The target is a Transcription regulator AsnC/Lrp ligand binding domain-containing protein from Nitrososphaerota, and the stretch used here may be only one domain of it. Proteins of the Lrp/AsnC family regulate transcription, often in response to small molecules such as amino acids.

Target sequence: MTITVILHIYVESNKLENVCKLLNSMHEVSDVFEVTGDYDVIAVMEAESVSKFREILKTDLLKIEGIKAITSSIVLHTHKRNGEVLEV

The binder is an antibody Fv, a heavy and a light variable domain. Every structure and every binding effect described here is computed; none has been measured. Residues are numbered sequentially along each chain shown.

Starting design, heavy then light: VH: DVQLQESGPGLVKPSQSLSLTCTVTGYSITSIQYWNWIRQFPGNELEWMGYISSDGSISYNPSLKSRISITRDTSKNQFFLQLNPVTTEDTATYYCARRIRTSMRLDYWGQGTLVTVSA VL: DIKMTQSPSLMSASPGEKVTMTCSASSSLGLTYWYQQKPRSSPKPWIYLDDNLASGVPARFSGSGSGTSYSLTISSMEAEDAATYYCQQTNGRSLTFGAGTKLEIK

Predicted starting complex, target first:
């Protein structure tokens, strides 16, 4: 049983490509989007638990050079994924 | 200080299984990082074989996918390589290595262990 | 599937000479790494994330490149720099090494 977390990432402009490529290499990360608006990157990841996500956040993600800040949203329920409606 | 050490038989017969152990000290293999097997052929070419992650997830080199298995024993802080079946072309020095996820470089390597596959 | 081409396979340099070796990848999607290996030793991280020097690497080393073409440069060759250098890329979760450049001192 896993949790899904949506990451909203602020990045130093000269580090955007490196940050995206590092996120691409992380097995828990299923999606990496370079976006317009208030954030630079949105990533979707899976974790075994909230506790494990917190460990990844503190030990890994926040220590990547070029990441200025991360806002995370833990997904409560997924209604549709990859064009497919999911049952409860 | 993080240290990795390979161990296992140095001689394996063709068509049999190659089994190696990497013992890690100074860092828990269940902490965040990737634990890799890499081999170096007699001509000095390096080949990444695969990894096991801190949560047990696995990634294998597609060229080895039908023959490779990487597992771990977290209570002993060890991870393992199994390659089956082997041929003389699998003769190489086998390394275990940690890939640190903040930059994805292979920052710690074991000393390597030579495995010869010979009849 | 990243294919890495590393050149030259063998080169020599006198003390003080500038040395440049190259690595080409079939894809521009990966990050590039360099490892130094001396005889009877395991490879050591040397350059990571294209152009960052690993701890303990002398400042005479530099990495550069973009897209599919990358270089390792030594501004002034020293005897201790004689070694084999491997480039490596990662694309997603897999890793690919170049065939290596053996650098000898003249």
């Amino acid at each position: 049983m896993t949790i899904t977390v949506i990451l909203h990432i602020y990045v130093e402009s000269n580090k955007l490509e490196n940050v995206c490529k590092l996120l691409n290499s992380m097995h828990e990360v299923s999606d990496v989007f370079e976006v317009t608006g208030d954030y630079d990157v949105i990533a979707v990841m899976e974790a075994e638990s909230v506790s494990k996500f917190r460990e990844i956040l503190k030990t890994d993600l926040l220590k990547i050079e070029g990441i200025k800040a991360i806002t995370s949203s833990i997904v409560l329920h997924t209604h549709k994924r990859n064009g497919e409606v999911l049952e409860v | 200080d993080v240290q990795l050490q390979e161990s296992g038989p140095g001689l394996v017969k063709p068509s049999q299984s190659l089994s190696l152990t990497c013992t890690v000290t100074g860092y828990s293999i269940t902490s965040i990082q990737y634990w890799n097997w890499i081999r170096q052929f007699p001509g000095n070419e390096l080949e990444w074989m695969g990894y096991i992650s801190s949560d047990g997830s696995i990634s294998y080199n597609p060229s080895l996918k039908s023959r490779i298995s990487i597992t771990r024993d977290t209570s002993k802080n060890q991870f393992f390589l199994q390659l089956n079946p082997v041929t003389t072309e699998d003769t190489a020095t086998y390394y275990c290595a940690r890939r640190i996820r903040t930059s994805m470089r292979l920052d710690y390597w074991g000393q390597g262990t030579l495995v010869t596959v010979s009849a | 599937d990243i294919k890495m081409t590393q050149s030259p396979s063998l080169m020599s340099a006198s003390p003080g000479e500038k040395v440049t070796m190259t690595c080409s990848a079939s894809s521009s999607l990966g990050l590039t790494y360099w490892y130094q290996q001396k005889p009877r030793s395991s490879p050591k991280p040397w350059i990571y994330l294209d152009d960052n020097l690993a701890s303990g690497v002398p400042a005479r080393f530099s990495g550069s490149g973009s897209g599919t073409s990358y270089s390792l440069t030594i501004s002034s060759m020293e005897a201790e720099d004689a070694a084999t250098y491997y480039c490596q890329q990662t694309n997603g979760r897999s890793l690919t090494f170049g065939a290596g450049t053996k650098l000898e001192i003249k």

The site combines helix residues (Asn18, Lys21, Leu22, Asn24, Ser25, Lys52, Glu55, Ile56, Thr59, Asp60, Lys63) with loop residues (Met26, His27, Glu28, Glu48, Ile64). It offers a greasy patch around Leu22 and Met26, a histidine at its center, and acids and lysines close together. The heavy chain covers most of it, and the light chain sits over Asn18, Lys21 and Leu22. Each candidate is compared with the baseline, the best design so far, which at first is the starting design.

## Light S28K + L31M

Both swaps are in CDR-L1. In the baseline, light Ser28 makes a backbone hydrogen bond to target Lys21, and light Leu31 packs against Asn18, Lys21 and Leu22. Predicted affinity stays about level, so the baseline stands. Lys28 loses the hydrogen bond and keeps only slight contact with Lys21, while Met31 still covers Lys21 and Leu22. Probably one nonpolar side chain replaces another at little cost, though the pair is not separated here.

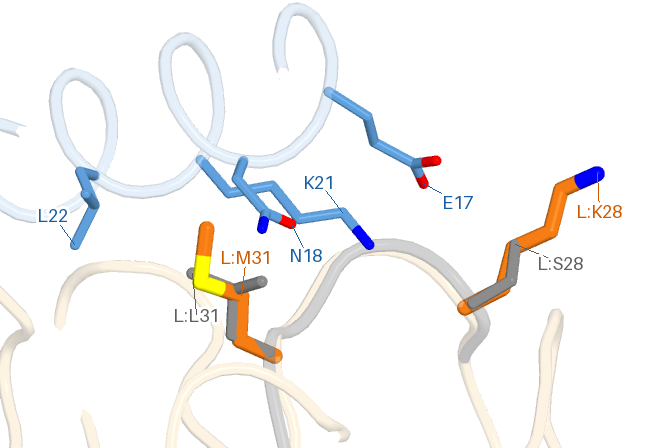
Light S28K and L31M, old side chains gray and new ones orange, near target Asn18, Lys21 and Leu22 in blue. Dashes in these pictures mark polar contacts in a single prediction; some don't hold up in repeat predictions, and the text doesn't count them.

## Heavy R101K

Heavy Arg101, in CDR-H3, forms salt bridges with target Glu28 and Asp60 and lies against Asp60. Lysine keeps the positive charge on a different end group. This swap is predicted to weaken binding severely, and the baseline is unchanged. The model no longer places the residue with confidence, so its new contacts cannot be read. A likely reason is that positive charge alone does not suffice, and arginine's broader charged group serves the two acids better.

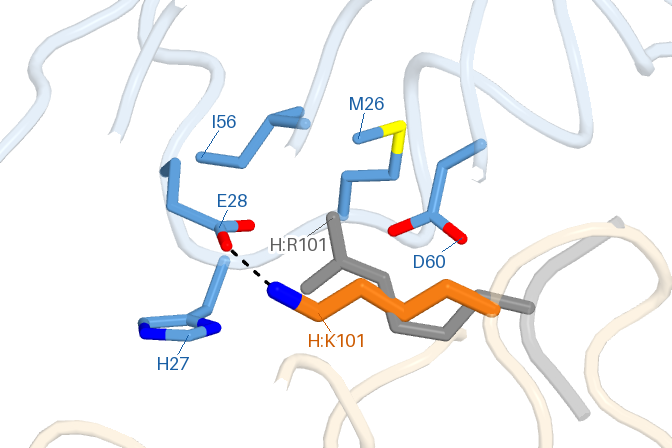
Heavy R101K beside target Glu28 and Asp60.

## Light L31N

Light Leu31 returns, this time as a polar asparagine and with no partner swap. The leucine rests on Asn18, Lys21 and Leu22. Predicted affinity falls sharply, and the baseline stays. No reliable placement emerges for Asn31. Taken with the methionine result, this suggests that the position needs a nonpolar side chain, since asparagine gives Leu22 little greasy surface.

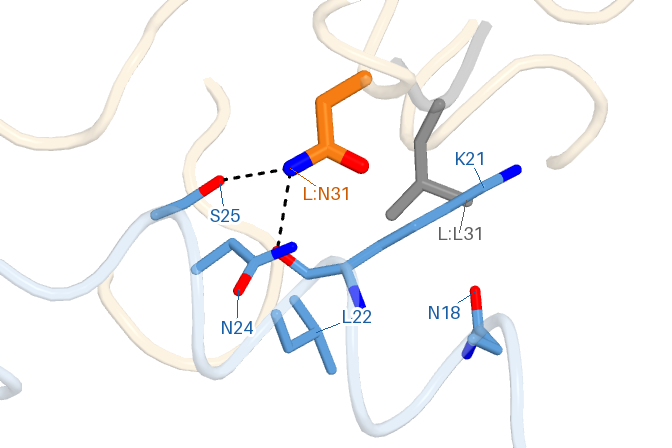
Light L31N beside target Asn18, Lys21 and Leu22.

## Heavy S53E

Heavy Ser53, in CDR-H2, only grazes target His27. Glutamate is longer and negatively charged. The candidate is predicted to bind far more weakly, so the baseline holds. Glu53 does gain a hydrogen bond to His27, but it sits near Glu28, a like charge, and neighboring heavy Tyr34 loses its packing and hydrogen bonds to His27. The larger side chain probably disturbs a contact worth more than the one it makes.

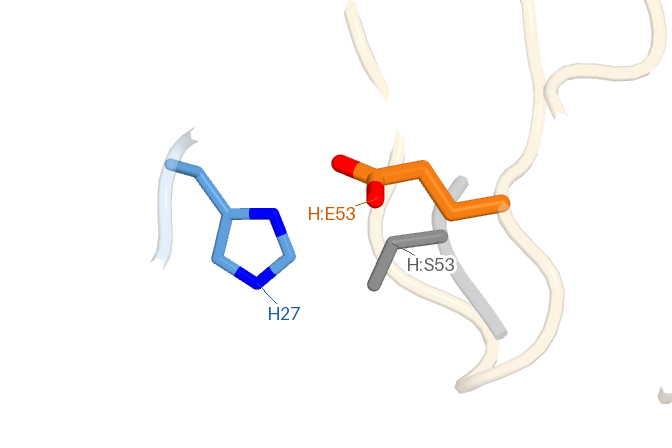
Heavy S53E beside target His27.

## Heavy Y51I + light L31M

Heavy Tyr51, in CDR-H2, has slight contact with target His27. It becomes isoleucine, while light Leu31, over Asn18, Lys21 and Leu22, again becomes methionine. Predicted affinity is essentially unchanged, and neither swap is kept. Ile51 has no lasting contact with the target, and Met31 still packs on Lys21 and Leu22. Since Tyr51 was doing little, its loss may simply cost little.

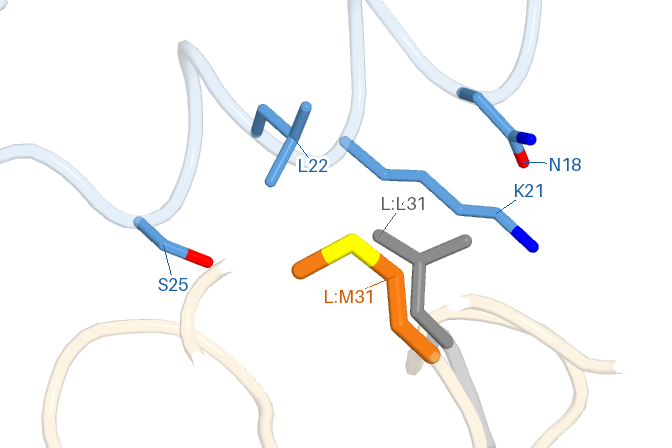
Light L31M beside target Asn18, Lys21 and Leu22.

## Heavy S53I + light G30P

Heavy Ser53, still a light touch on His27, becomes a bulky nonpolar isoleucine. Light Gly30, in CDR-L1, makes a backbone hydrogen bond to target Lys21 and becomes proline. Together they are predicted to weaken binding by a wide margin; the baseline remains. Pro30 keeps its backbone bond, and Ile53 packs on His27 and Glu28. Heavy Tyr51 gains contact with His27, but heavy Tyr34 and Asp55 lose hydrogen bonds to it. Crowding by the larger residue 53 is a plausible cause, though proline's share is unknown.

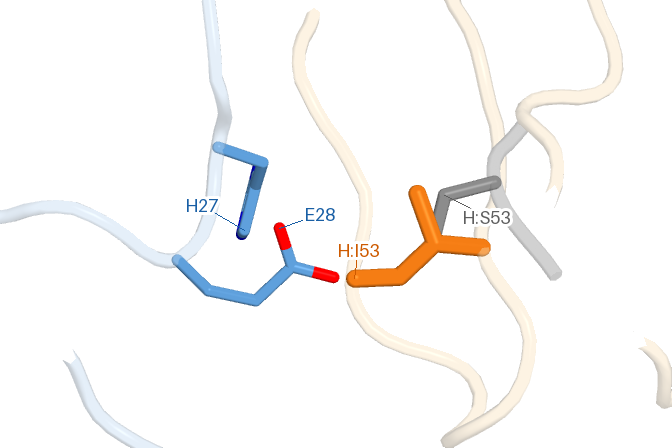
Heavy S53I beside target His27 and Glu28.

## Heavy Y51W

Heavy Tyr51 is changed alone, from one aromatic residue to a larger one. The tyrosine barely meets target His27. Predicted affinity rises, and Trp51 is carried forward into the baseline. The tryptophan now packs on His27. The gain probably comes from its broad aromatic surface covering the histidine, which neither tyrosine nor isoleucine does.

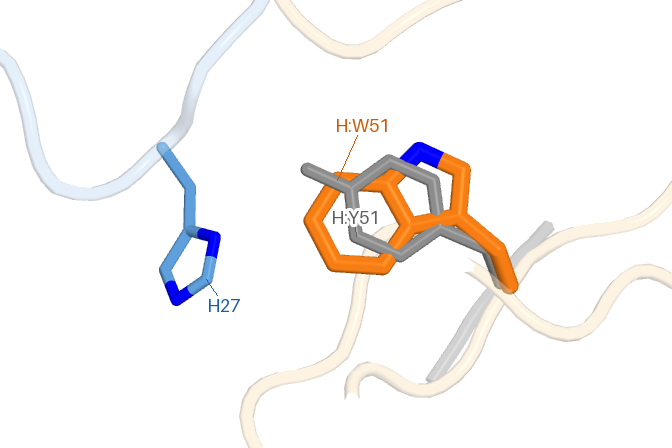
Heavy Y51W beside target His27.

## Heavy M104H

Heavy Met104, in CDR-H3, fills the greasy patch at target Leu22, Ser25 and Met26. Histidine is more polar and less flexible. The swap is predicted to weaken binding greatly, leaving the baseline with Trp51 as it was. The model gives His104 no dependable position. Most likely a polar ring is a poor substitute for methionine against Leu22 and Met26.

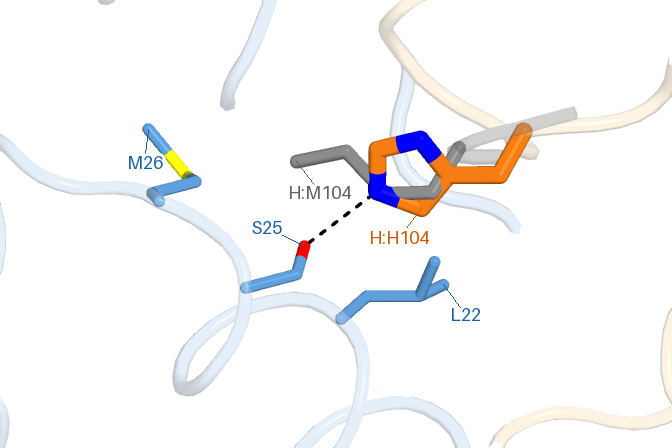
Heavy M104H beside target Leu22, Ser25 and Met26.

## Heavy D55E

Heavy Asp55, in CDR-H2, hydrogen-bonds to target His27, although it lies near two like charges, Glu28 and Glu48. Glutamate keeps the acid and lengthens the side chain. Binding is predicted to be about as strong as before, so Asp55 stays in the baseline. Glu55 keeps the His27 bond, remains near Glu28 and packs on Glu48, while light Arg93 gains contacts with His27. Keeping the acid, and with it the histidine bond, may explain the tie.

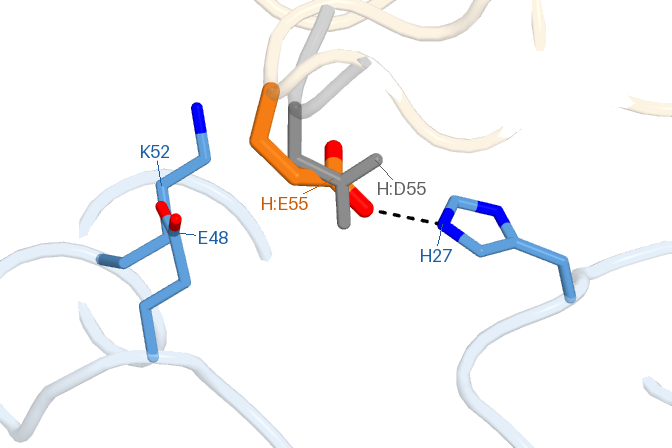
Heavy D55E beside target His27 and Glu48.

## Heavy I32T + S103I

Heavy Ile32, in CDR-H1, packs on target Glu55, Ile56 and Thr59. It becomes the smaller, polar threonine. Heavy Ser103, in CDR-H3, scarcely reaches Leu22 and becomes isoleucine. The pair is predicted to strengthen binding, and both swaps join Trp51 in the baseline. Thr32 packs on Thr59 and Asp60 and hydrogen-bonds to Asp60. Heavy Thr30, Ser31 and Ser54 gain hydrogen bonds to Lys52, while Ile103 still hardly touches Leu22. A polar residue probably suits this charged helix face better, but the two swaps are never separated.

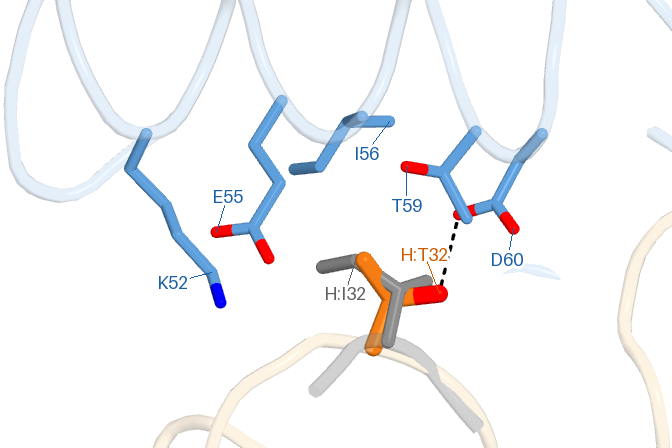
Heavy I32T beside target Lys52, Glu55, Thr59 and Asp60.

## Heavy T32G + light R93H

Heavy Thr32, now packed on Thr59 and Asp60 and hydrogen-bonded to Asp60, becomes glycine. Light Arg93, in CDR-L3, has slight contact with His27 and becomes histidine. Predicted affinity drops steeply, and the baseline keeps both originals. Gly32 has no steady contact with the target, and heavy Ser31 and Ser54 lose their hydrogen bonds to Lys52. His93 does pack on His27. Losing the threonine side chain is the likelier cause, although the pairing leaves room for doubt.

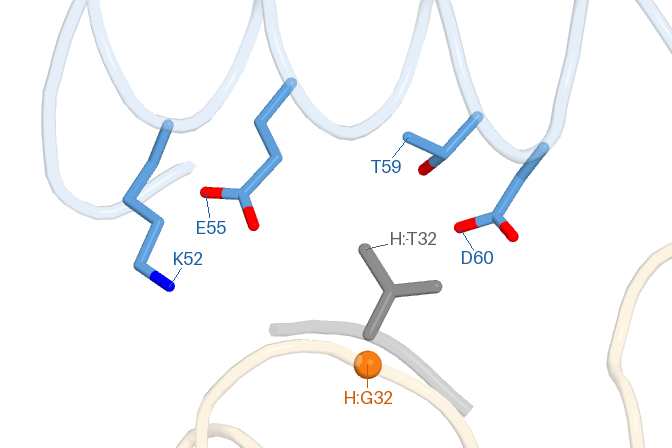
Heavy T32G beside target Lys52, Thr59 and Asp60.

## Heavy D55H

Heavy Asp55 hydrogen-bonds to His27, packs on Glu48 and sits near Glu28. Histidine removes the negative charge, which might seem to suit those target acids. Instead, the candidate is predicted to bind much more weakly, and the baseline is kept. His55 has no trustworthy placement. With glutamate tolerated and histidine not, an acid facing His27 appears to matter more than relief from the nearby like charges.

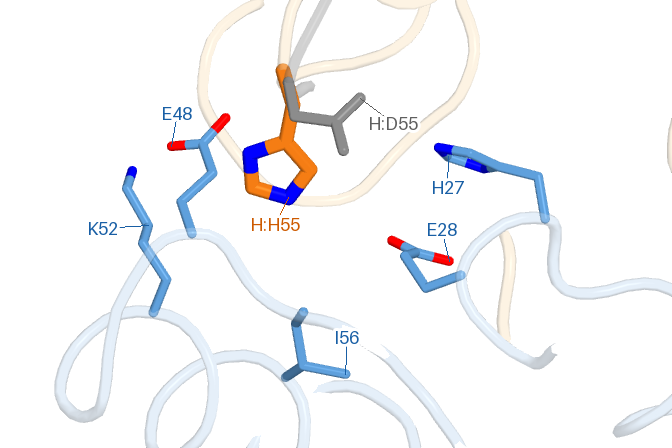
Heavy D55H beside target His27, Glu28 and Glu48.

## Heavy S31T + light S28G

Heavy Ser31, in CDR-H1, makes a backbone hydrogen bond to Lys52 and another hydrogen bond to Glu55. Light Ser28 bonds to Lys21 through its backbone. They become threonine and glycine. No clear change in predicted affinity follows, so neither is adopted. Thr31 only brushes Glu55 and Thr59, and heavy Ser54 loses its bond to Lys52, yet Gly28 keeps its backbone bond. The contacts do not explain why those losses cost so little.

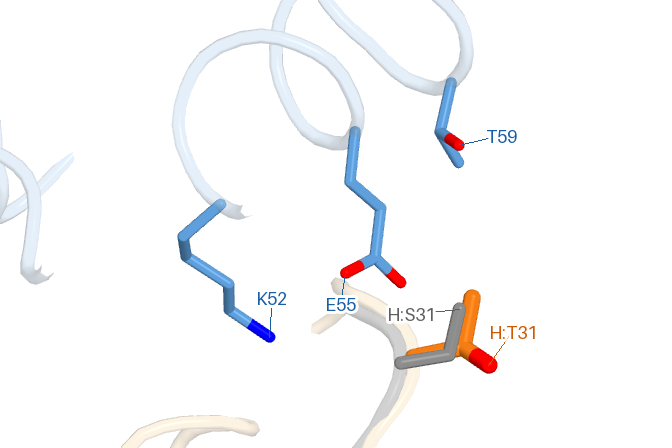
Heavy S31T beside target Lys52, Glu55 and Thr59.

## Heavy T32R + S53N

Heavy Thr32, against Thr59 and Asp60, becomes a long, positively charged arginine. Heavy Ser53, still slight in its contact with His27, becomes asparagine. The combination is predicted to weaken binding markedly, and the baseline stands. Arg32 forms salt bridges with Glu55 and Asp60, and Asn53 packs on His27, but heavy Thr30, Ser31 and Ser54 all lose hydrogen bonds to Lys52. The contacts gained do not account for so large a fall, and neither swap can be blamed alone.

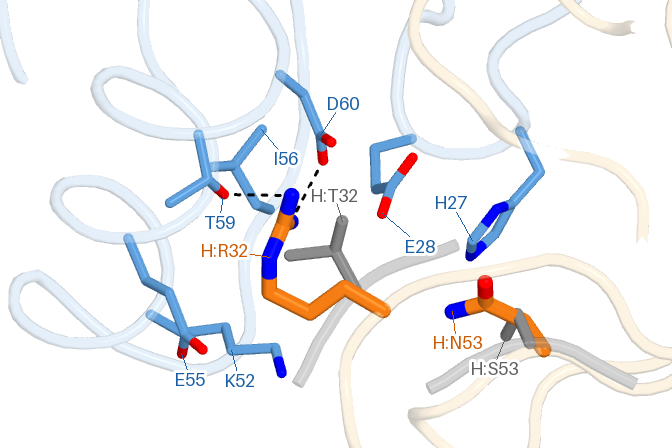
Heavy T32R and S53N near target His27, Glu55, Thr59 and Asp60.

## Heavy S31H + R99S

Heavy Ser31, bonded to Lys52 and Glu55, becomes the larger histidine. Heavy Arg99, in CDR-H3, makes little contact with Ser25 and becomes serine. Predicted affinity collapses relative to the baseline, which is left intact. Neither new residue is placed with confidence. The contacts therefore cannot show which swap does the damage.

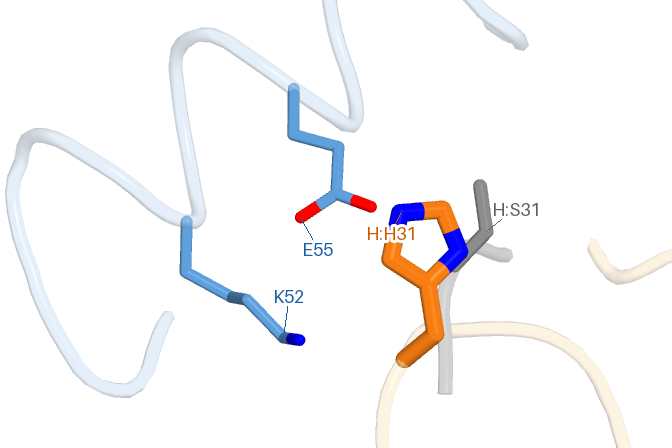
Heavy S31H beside target Lys52 and Glu55.

## The final design

The best design carries heavy I32T, Y51W and S103I, and is predicted to bind far more strongly than the starting design.

Final design, heavy then light: VH: DVQLQESGPGLVKPSQSLSLTCTVTGYSITSTQYWNWIRQFPGNELEWMGWISSDGSISYNPSLKSRISITRDTSKNQFFLQLNPVTTEDTATYYCARRIRTIMRLDYWGQGTLVTVSA VL: DIKMTQSPSLMSASPGEKVTMTCSASSSLGLTYWYQQKPRSSPKPWIYLDDNLASGVPARFSGSGSGTSYSLTISSMEAEDAATYYCQQTNGRSLTFGAGTKLEIK

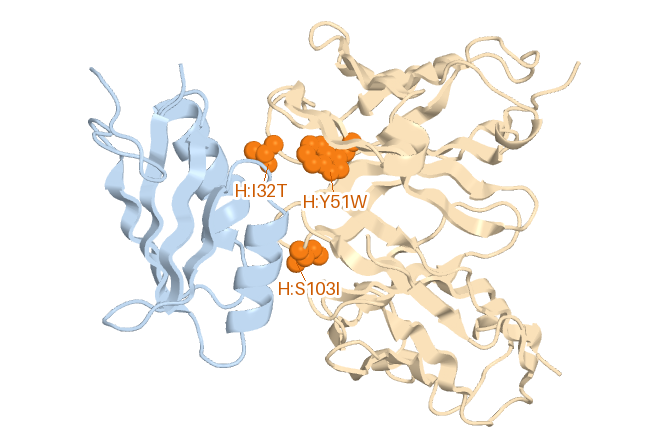
The whole final complex, target pale blue and binder pale orange, with the side chains that differ from the start as orange spheres.

## What this target wants

The predictions favor a heavy chain centered on His27. Position 51 does best with a broad aromatic, tryptophan above tyrosine, and position 55 wants an acid, either aspartate or glutamate. Position 53 is best left as serine: glutamate alone is costly, and isoleucine and asparagine also fail, though in company. Arginine at 101 should stay to meet Glu28 and Asp60, since lysine is no substitute.

Greasy contacts matter around Leu22. Heavy 104 favors methionine over histidine, and light 31 accepts leucine or methionine but not asparagine. Light 28 is forgiving in the pairs tried.

Near Lys52 and Asp60, a small polar threonine at heavy 32 looks best, with glycine and arginine both poor, but every swap there came with another. Serine at heavy 31 is a safe choice; threonine seems tolerable and histidine risky, with the same caveat. Heavy Tyr34 and Ser57 also meet His27, and light Leu49 packs on Leu22, but they were never varied, so their importance is inferred from contacts alone. Above all, the predictions caution against trading an established contact for a new one merely because the new one looks stronger.